Interviewer: What surface of the target does the binder cover?

Designer: A patch of short helices and loops, with an adjoining strand, on the plasmid maintenance system killer protein from Rhodospirillales. All structures here are computer models, and the binding effects are predicted from them rather than measured.

Interviewer: The target's sequence is: MINTYKNAKTRKVHETGEPKGSKGLDGERAARVLDILDAADGLNALPVLASYRVHKLKGDRDGQWSITVNLPWTVCFMPTDQGWDDVEITDYHKG

The starting design, a 92-residue minibinder, is: MTLEDVMKEAKKYIKDEDELEFVENAYELVKINQGGNEEKALQAAMLMIEAYKLTGDIDKAPKAYNAAILYFVETGDFEESKKIIEEAAKKL

Computed backbone of the complex, before any changes:
Amino acid sequence: MINTYKNAKTRKVHETGEPKGSKGLDGERAARVLDILDAADGLNALPVLASYRVHKLKGDRDGQWSITVNLPWTVCFMPTDQGWDDVEITDYHKG
Amino acid sequence: MTLEDVMKEAKKYIKDEDELEFVENAYELVKINQGGNEEKALQAAMLMIEAYKLTGDIDKAPKAYNAAILYFVETGDFEESKKIIEEAAKKL
Repeated sequence: MINTYKNAKTRKVHETGEPKGSKGLDGERAARVLDILDAADGLNALPVLASYRVHKLKGDRDGQWSITVNLPWTVCFMPTDQGWDDVEITDYHKG
Repeated sequence: MTLEDVMKEAKKYIKDEDELEFVENAYELVKINQGGNEEKALQAAMLMIEAYKLTGDIDKAPKAYNAAILYFVETGDFEESKKIIEEAAKKL
């Protein structure tokens, strides 16, 4: 379950499927990835198919995870005991 | 067998750090998906290595792996999963 969005742009993309100024973002696919994330009850419910490239992030985003929308665009999020915090669509692609 | 052993094996066939990350991610994701099952997690990473050995291609290896991974997480049958990857790789 998504607890918080890091910014209003991410929430609006989720609600509308529109890329909202993020050039090259597939807004409809982003909304579908965000729906998958919102429906997941924990990390164990995230998709195992390699195309989603679900993985833990390092460096400045240590403790966050990502799901690929369409490169370079990903959904980043912070797992908590009660869902997902700081959910953000970003073009961060470092591991 | 450890994750370190599996990643050492992966480096024989995979030189790109981003591609090696796919192998480690297969381990981590299946471990989480399967309630901490270390054996299945290590075997999932080995299935990704096998996919790379058979395809040699960053785009094809995940496709071959995807043919087997849902079966593997359900059954735990590593040897049959390898055969599924081999058959999928022949079609790519």

What does L29->W do in the binder's second helix?

Designer: This variant is expected to be a weaker binder. Neither it nor the start has a reliable placement on the target, so contacts can't explain why. The start remains the reference, meaning the best design so far.

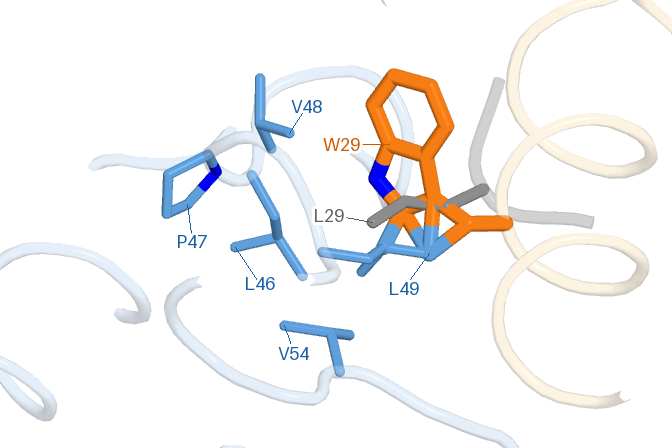
L29->W near the target's V48 and V54, with the old side chain gray, the new one orange and target residues blue. Here and below, any dashes link polar atoms that lie close in one sampled model; the description keeps to bonds found in a majority of the models.

Interviewer: And L29->V, with Y65->R and L70->I in the fourth helix?

Designer: Again, a weaker binder is expected. Its placement is still uncertain, and no single edit can be blamed.

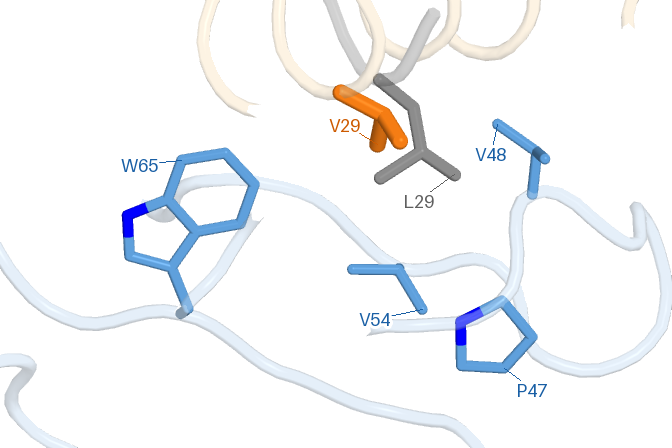
L29->V with the target's P47, V48, V54 and W65.

Interviewer: What about E21->D in the second helix?

Designer: Predicted binding is about the same. The side chain shortens but keeps its charge, and the docking remains unresolved, so E21 stays.

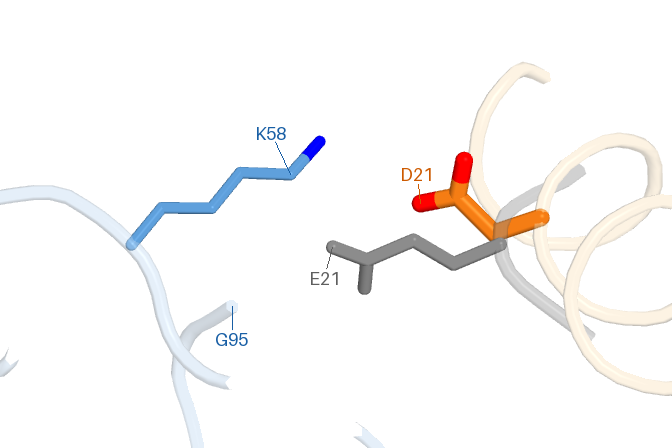
E21->D with the target's K58 and G95.

Interviewer: And N66->D in the fourth helix?

Designer: This is expected to be a far stronger binder, and it becomes the reference. The binder now docks convincingly. Its D66 rests against the target's L49 and A50, and hydrogen-bonds to S51 and to the backbone of A50 and S51. A carboxylate accepts hydrogen bonds through both oxygens, so it probably suits these donors better than asparagine's amide does.

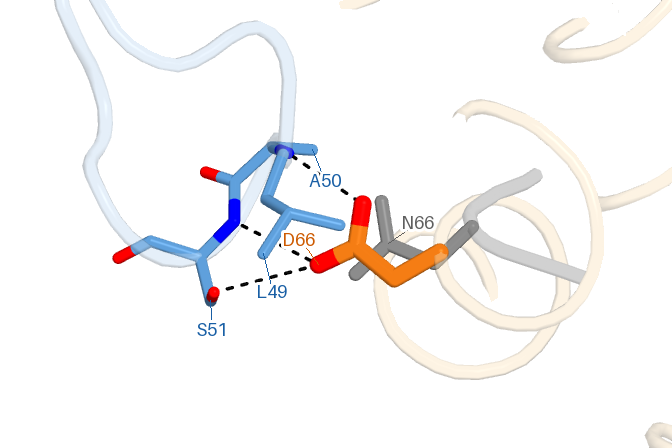
N66->D with the target's L49, A50 and S51.

Interviewer: How do N25->P, Q43->E and P62->F fare together?

Designer: The variant is expected to be a stronger binder, so all three carry forward. P25 trades asparagine's hydrogen bond to the backbone of the target's V54 for packing against H55. F62 lies against the target's A50 and R53, where proline only grazed A50, and the binder's D59 gains a salt bridge to R53. Position 43, in the third helix, makes no lasting contact either way. Fuller coverage around R53 may help, but no edit is isolated.

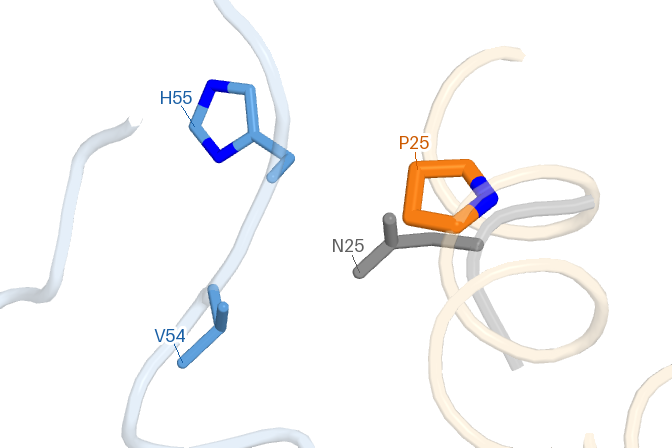
N25->P with the target's V54 and H55.

Interviewer: What about D18->E in the second helix?

Designer: Expected binding hardly changes, and D18 stays. Neither acid engages the target consistently.

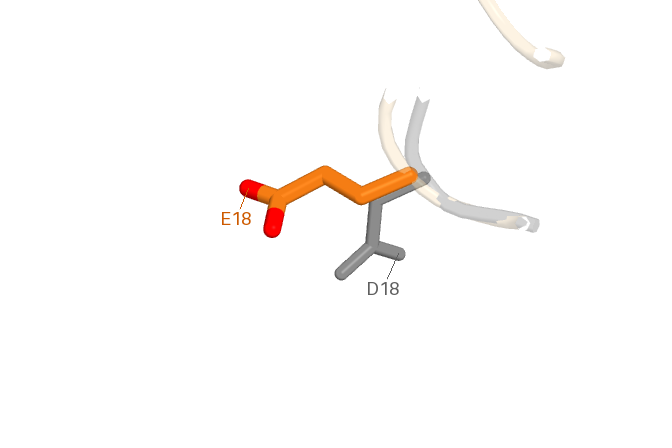
D18->E, with no target residue close enough to draw.

Interviewer: Take F22->Y, N33->F and F62->Y.

Designer: A far weaker binder is expected, with no dependable docking. In the reference, both phenylalanines touch the target's R53, while N33 hydrogen-bonds to the backbone of its N44 and lies against V48. Phenylalanine's side chain can't make that bond, though either added hydroxyl could also be responsible.

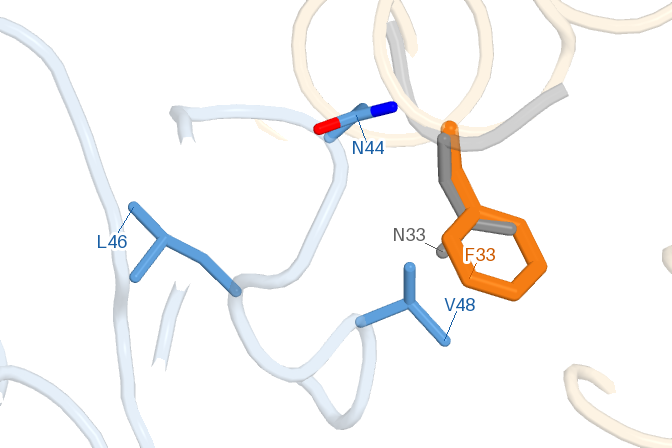
N33->F with the target's N44, L46 and V48.

Interviewer: And N33->Y, F62->D and D66->Y?

Designer: This too is expected to be a far weaker binder, and its placement becomes uncertain. The edits replace the binder's hydrogen-bonding side chains at 33 and 66 with bulky rings, and put a charge where F62 covered the target's A50. Any of these could unsettle the interface.

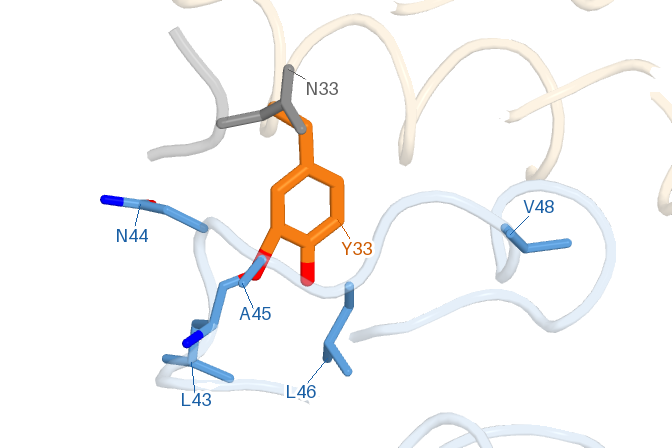
N33->Y with the target's N44, L46 and V48.

Interviewer: What follows from F22->L, L29->Q and I69->N?

Designer: We expect a much weaker binder, again without a trustworthy binding mode. Besides F22's contact with the target's R53, the reference has L29 against its V48 and V54, and I69 against V48 and L49. Amides are plausibly poor partners for those hydrophobic residues, since burying them costs their bonds to water.

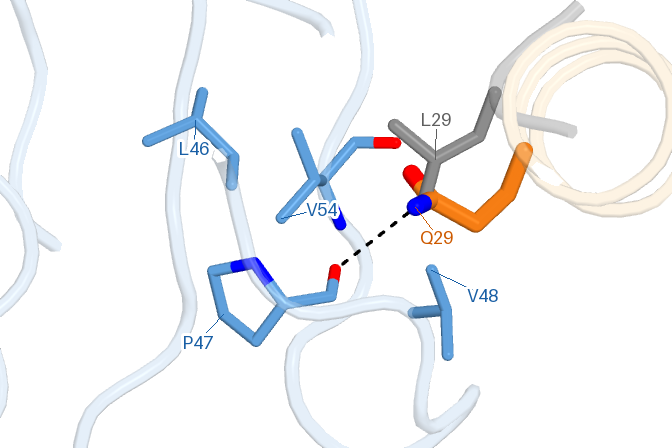
L29->Q with the target's P47, V48 and V54.

Interviewer: What does I32->S do alone?

Designer: It is expected to make a weaker binder. In the second helix, isoleucine reaches the target's L43, N44 and W65, whereas serine reaches only L43. A small polar side chain probably covers this largely hydrophobic spot less well.

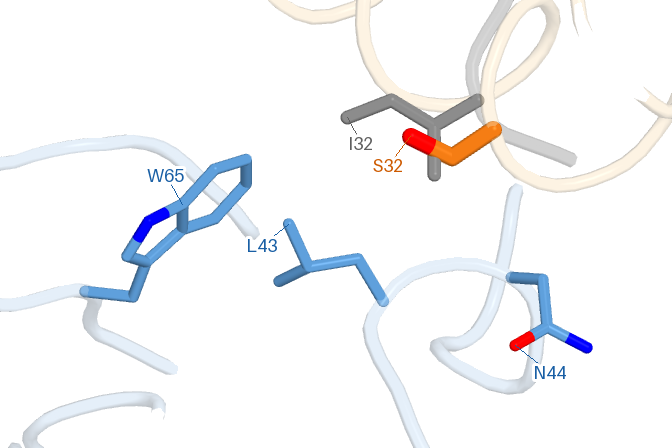
I32->S with the target's L43, N44 and W65.

Interviewer: And I32->L with A41->G?

Designer: The pair is expected to give a stronger binder, and joins the reference. Leucine also touches only the target's L43, so serine's trouble may have been its size or polarity rather than the lost contacts. Position 41, in the third helix, has no persistent contact before or after. Elsewhere, the binder's F22 gains the target's H55 and its V30 gains V48, suggesting a shift in fit that either edit could cause.

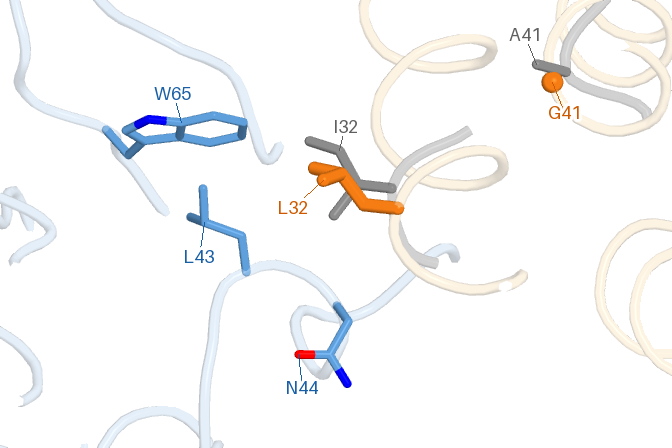
I32->L and A41->G, with the target's L43, N44 and W65.

Interviewer: How about F22->H, N33->R and F62->M?

Designer: A stronger binder is expected, and this becomes the reference. R33 keeps asparagine's contact with the target's V48 and its bond to the N44 backbone, and adds one to the L46 backbone. Arginine's long reach and multiple donors suit exposed carbonyls. M62 still covers A50 and R53, while H22 loses H55 and only brushes R53. Arginine is a plausible source of the gain, but it isn't isolated.

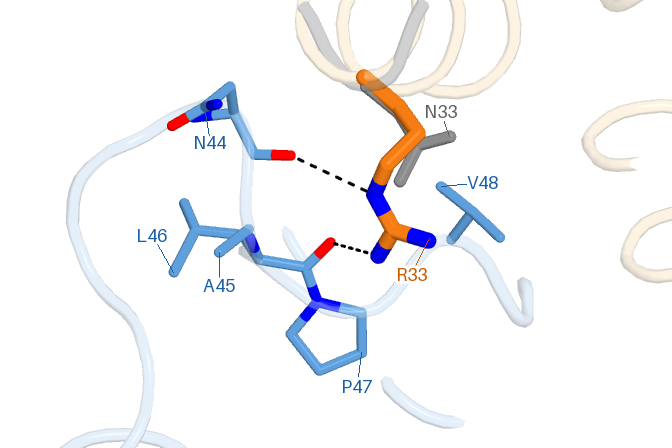
N33->R with the target's N44, L46 and V48.

Interviewer: What happens with E21->D, R33->Y and L70->E?

Designer: That variant is expected to be a far weaker binder. D21 keeps the salt bridge to the target's K94. Y33 still touches V48 and bonds to the L46 backbone, but now only packs against N44. E70 puts a charge against the hydrophobic L49, where leucine sat. The binder's D59 and M62 also lose R53, and V30 loses V48, although H22 and L29 pick up those respective partners. The lost bonds and the charge beside L49 may both matter.

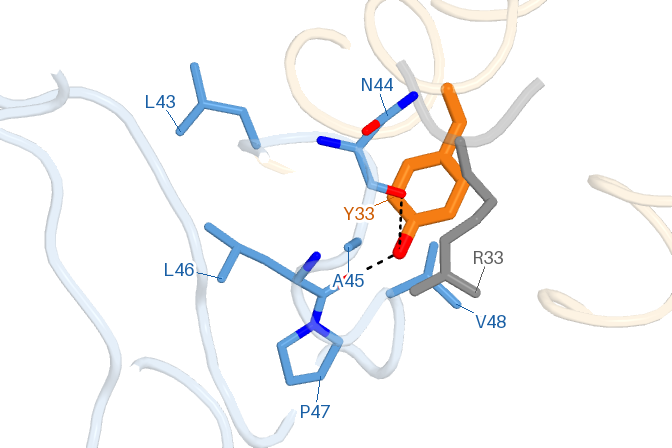
R33->Y with the target's N44, L46 and V48.

Interviewer: And D59->E in the fourth helix?

Designer: Predicted binding is essentially unchanged, so D59 stays. Either acid forms the salt bridge with the target's R53, suggesting some freedom in length.

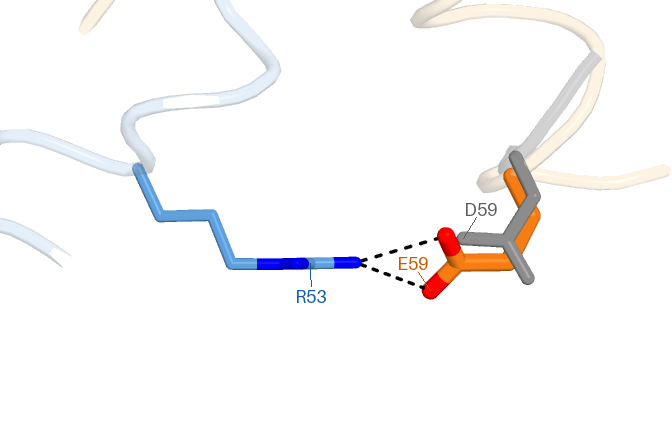
D59->E with the target's R53.

Interviewer: What about D18->E, E28->D and L29->P?

Designer: Expect a far weaker binder. E18 stays out of steady contact. D28 keeps the target's W65 and adds H55 and a bond to the K56 backbone, while P29 keeps V54 and adds V48. Other second-helix residues gain contacts too, but in the fourth helix D59 and M62 lose R53, and D66 loses the S51 backbone. Proline lacks the backbone NH that a helix normally uses, so it may distort the binder here.

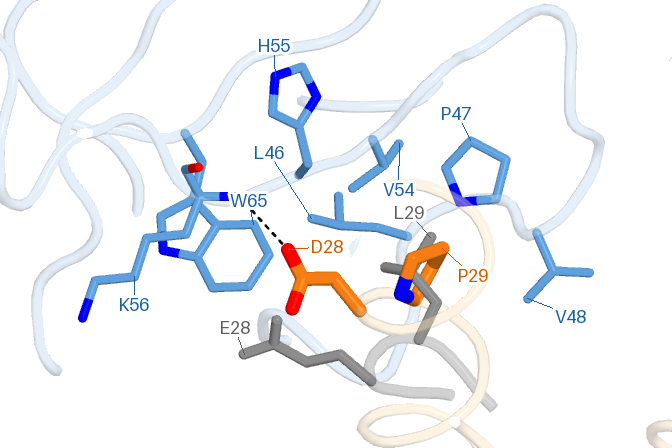
L29->P and E28->D, with the target's V48, V54, H55, K56 and W65.

Interviewer: Take M62->Y, D66->Q and L70->I.

Designer: The result is expected to be a much weaker binder, with no reliable placement. In the reference, these positions cover the target's L49, A50, S51 and R53. Longer, neutral glutamine may fail to reproduce aspartate's hydrogen bonds, though the ring at 62 or the altered branching at 70 could contribute.

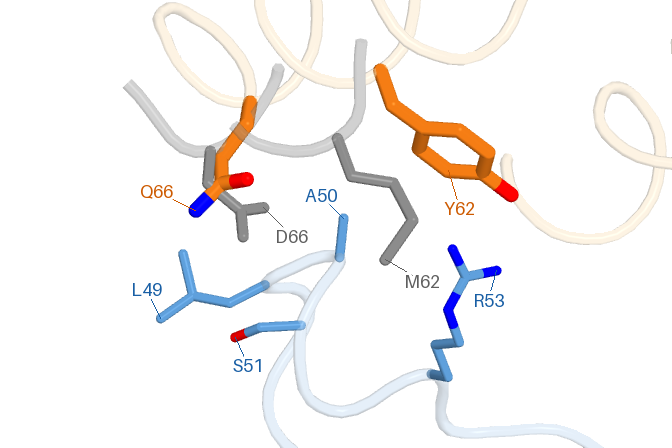
D66->Q and M62->Y, with the target's L49, A50, S51 and R53.

Interviewer: And E28->V with Y65->W?

Designer: Together they are expected to give a weaker binder. V28 scarcely reaches the target's W65, which glutamate lay against. The binder's new tryptophan keeps tyrosine's contact with A50, but its V30 loses V48, and I69 loses V48 and L49. The larger ring may hold those neighbours away.

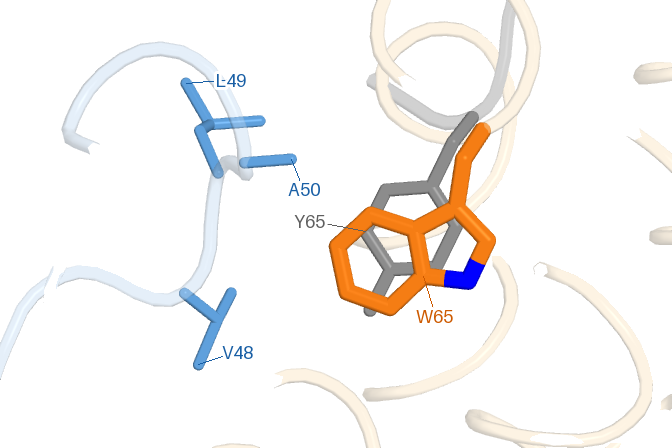
Y65->W with the target's V48, L49 and A50.

Interviewer: What do E21->W, P25->I and D66->I do?

Designer: A far weaker binder is expected, and the docking becomes doubtful. Tryptophan can't form E21's salt bridge with the target's K94, I25 replaces the proline against H55, and I66 has no side-chain acceptor for A50 and S51. I suspect the loss of D66 most, given its effect when introduced alone.

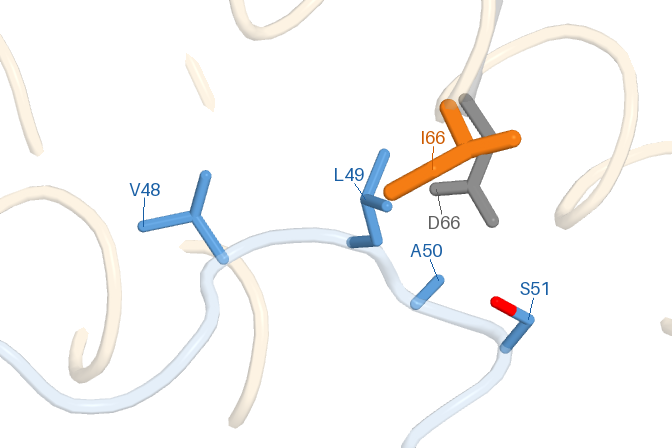
D66->I, laid onto the earlier design's pose, with the target's L49, A50 and S51.

Interviewer: And D18->H with E21->L?

Designer: Expected binding stays about level, and the reference stands. Position 18 still makes no regular contact, and L21 gives up the salt bridge to the target's K94, which therefore seems dispensable.

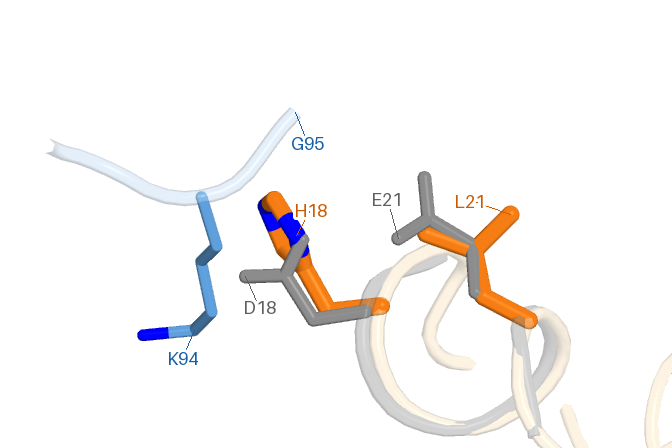
D18->H and E21->L, with the target's K94 and G95.

Interviewer: Which design is best overall?

Designer: The one carrying F22->H, N25->P, I32->L, N33->R, A41->G, Q43->E, P62->M and N66->D. It has a confidently modelled interface and is expected to be a far stronger binder than the start.

Its sequence is: MTLEDVMKEAKKYIKDEDELEHVEPAYELVKLRQGGNEEKGLEAAMLMIEAYKLTGDIDKAMKAYDAAILYFVETGDFEESKKIIEEAAKKL

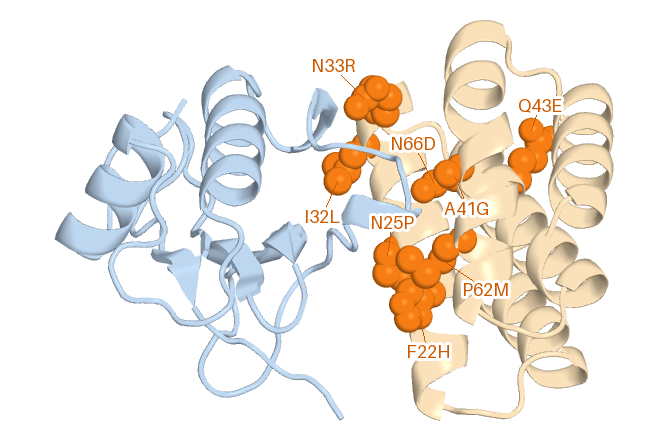
The final complex, with the target pale blue, the binder pale orange and side chains that differ from the start as orange spheres.

Interviewer: What does this target want from a binder?

Designer: The predictions most clearly favor aspartate at binder position 66, hydrogen-bonding to the target's A50 and S51. They also favor a long donor such as R33 for the N44 and L46 backbone, and hydrophobic side chains at 29, 30, 32, 69 and 70 against L43, V48, L49 and V54. Around R53, either acid serves at 59, with methionine or phenylalanine at 62. P25, E28 and Y65 cover the target's H55, W65 and A50 respectively, while binder positions 18 and 21 look tolerant.

They disfavor replacing D66, aromatic rings at 33, tyrosine at 62, proline at 29 and polar side chains against the hydrophobic patch. Most of those warnings come from combined edits, so the blame on any one is tentative.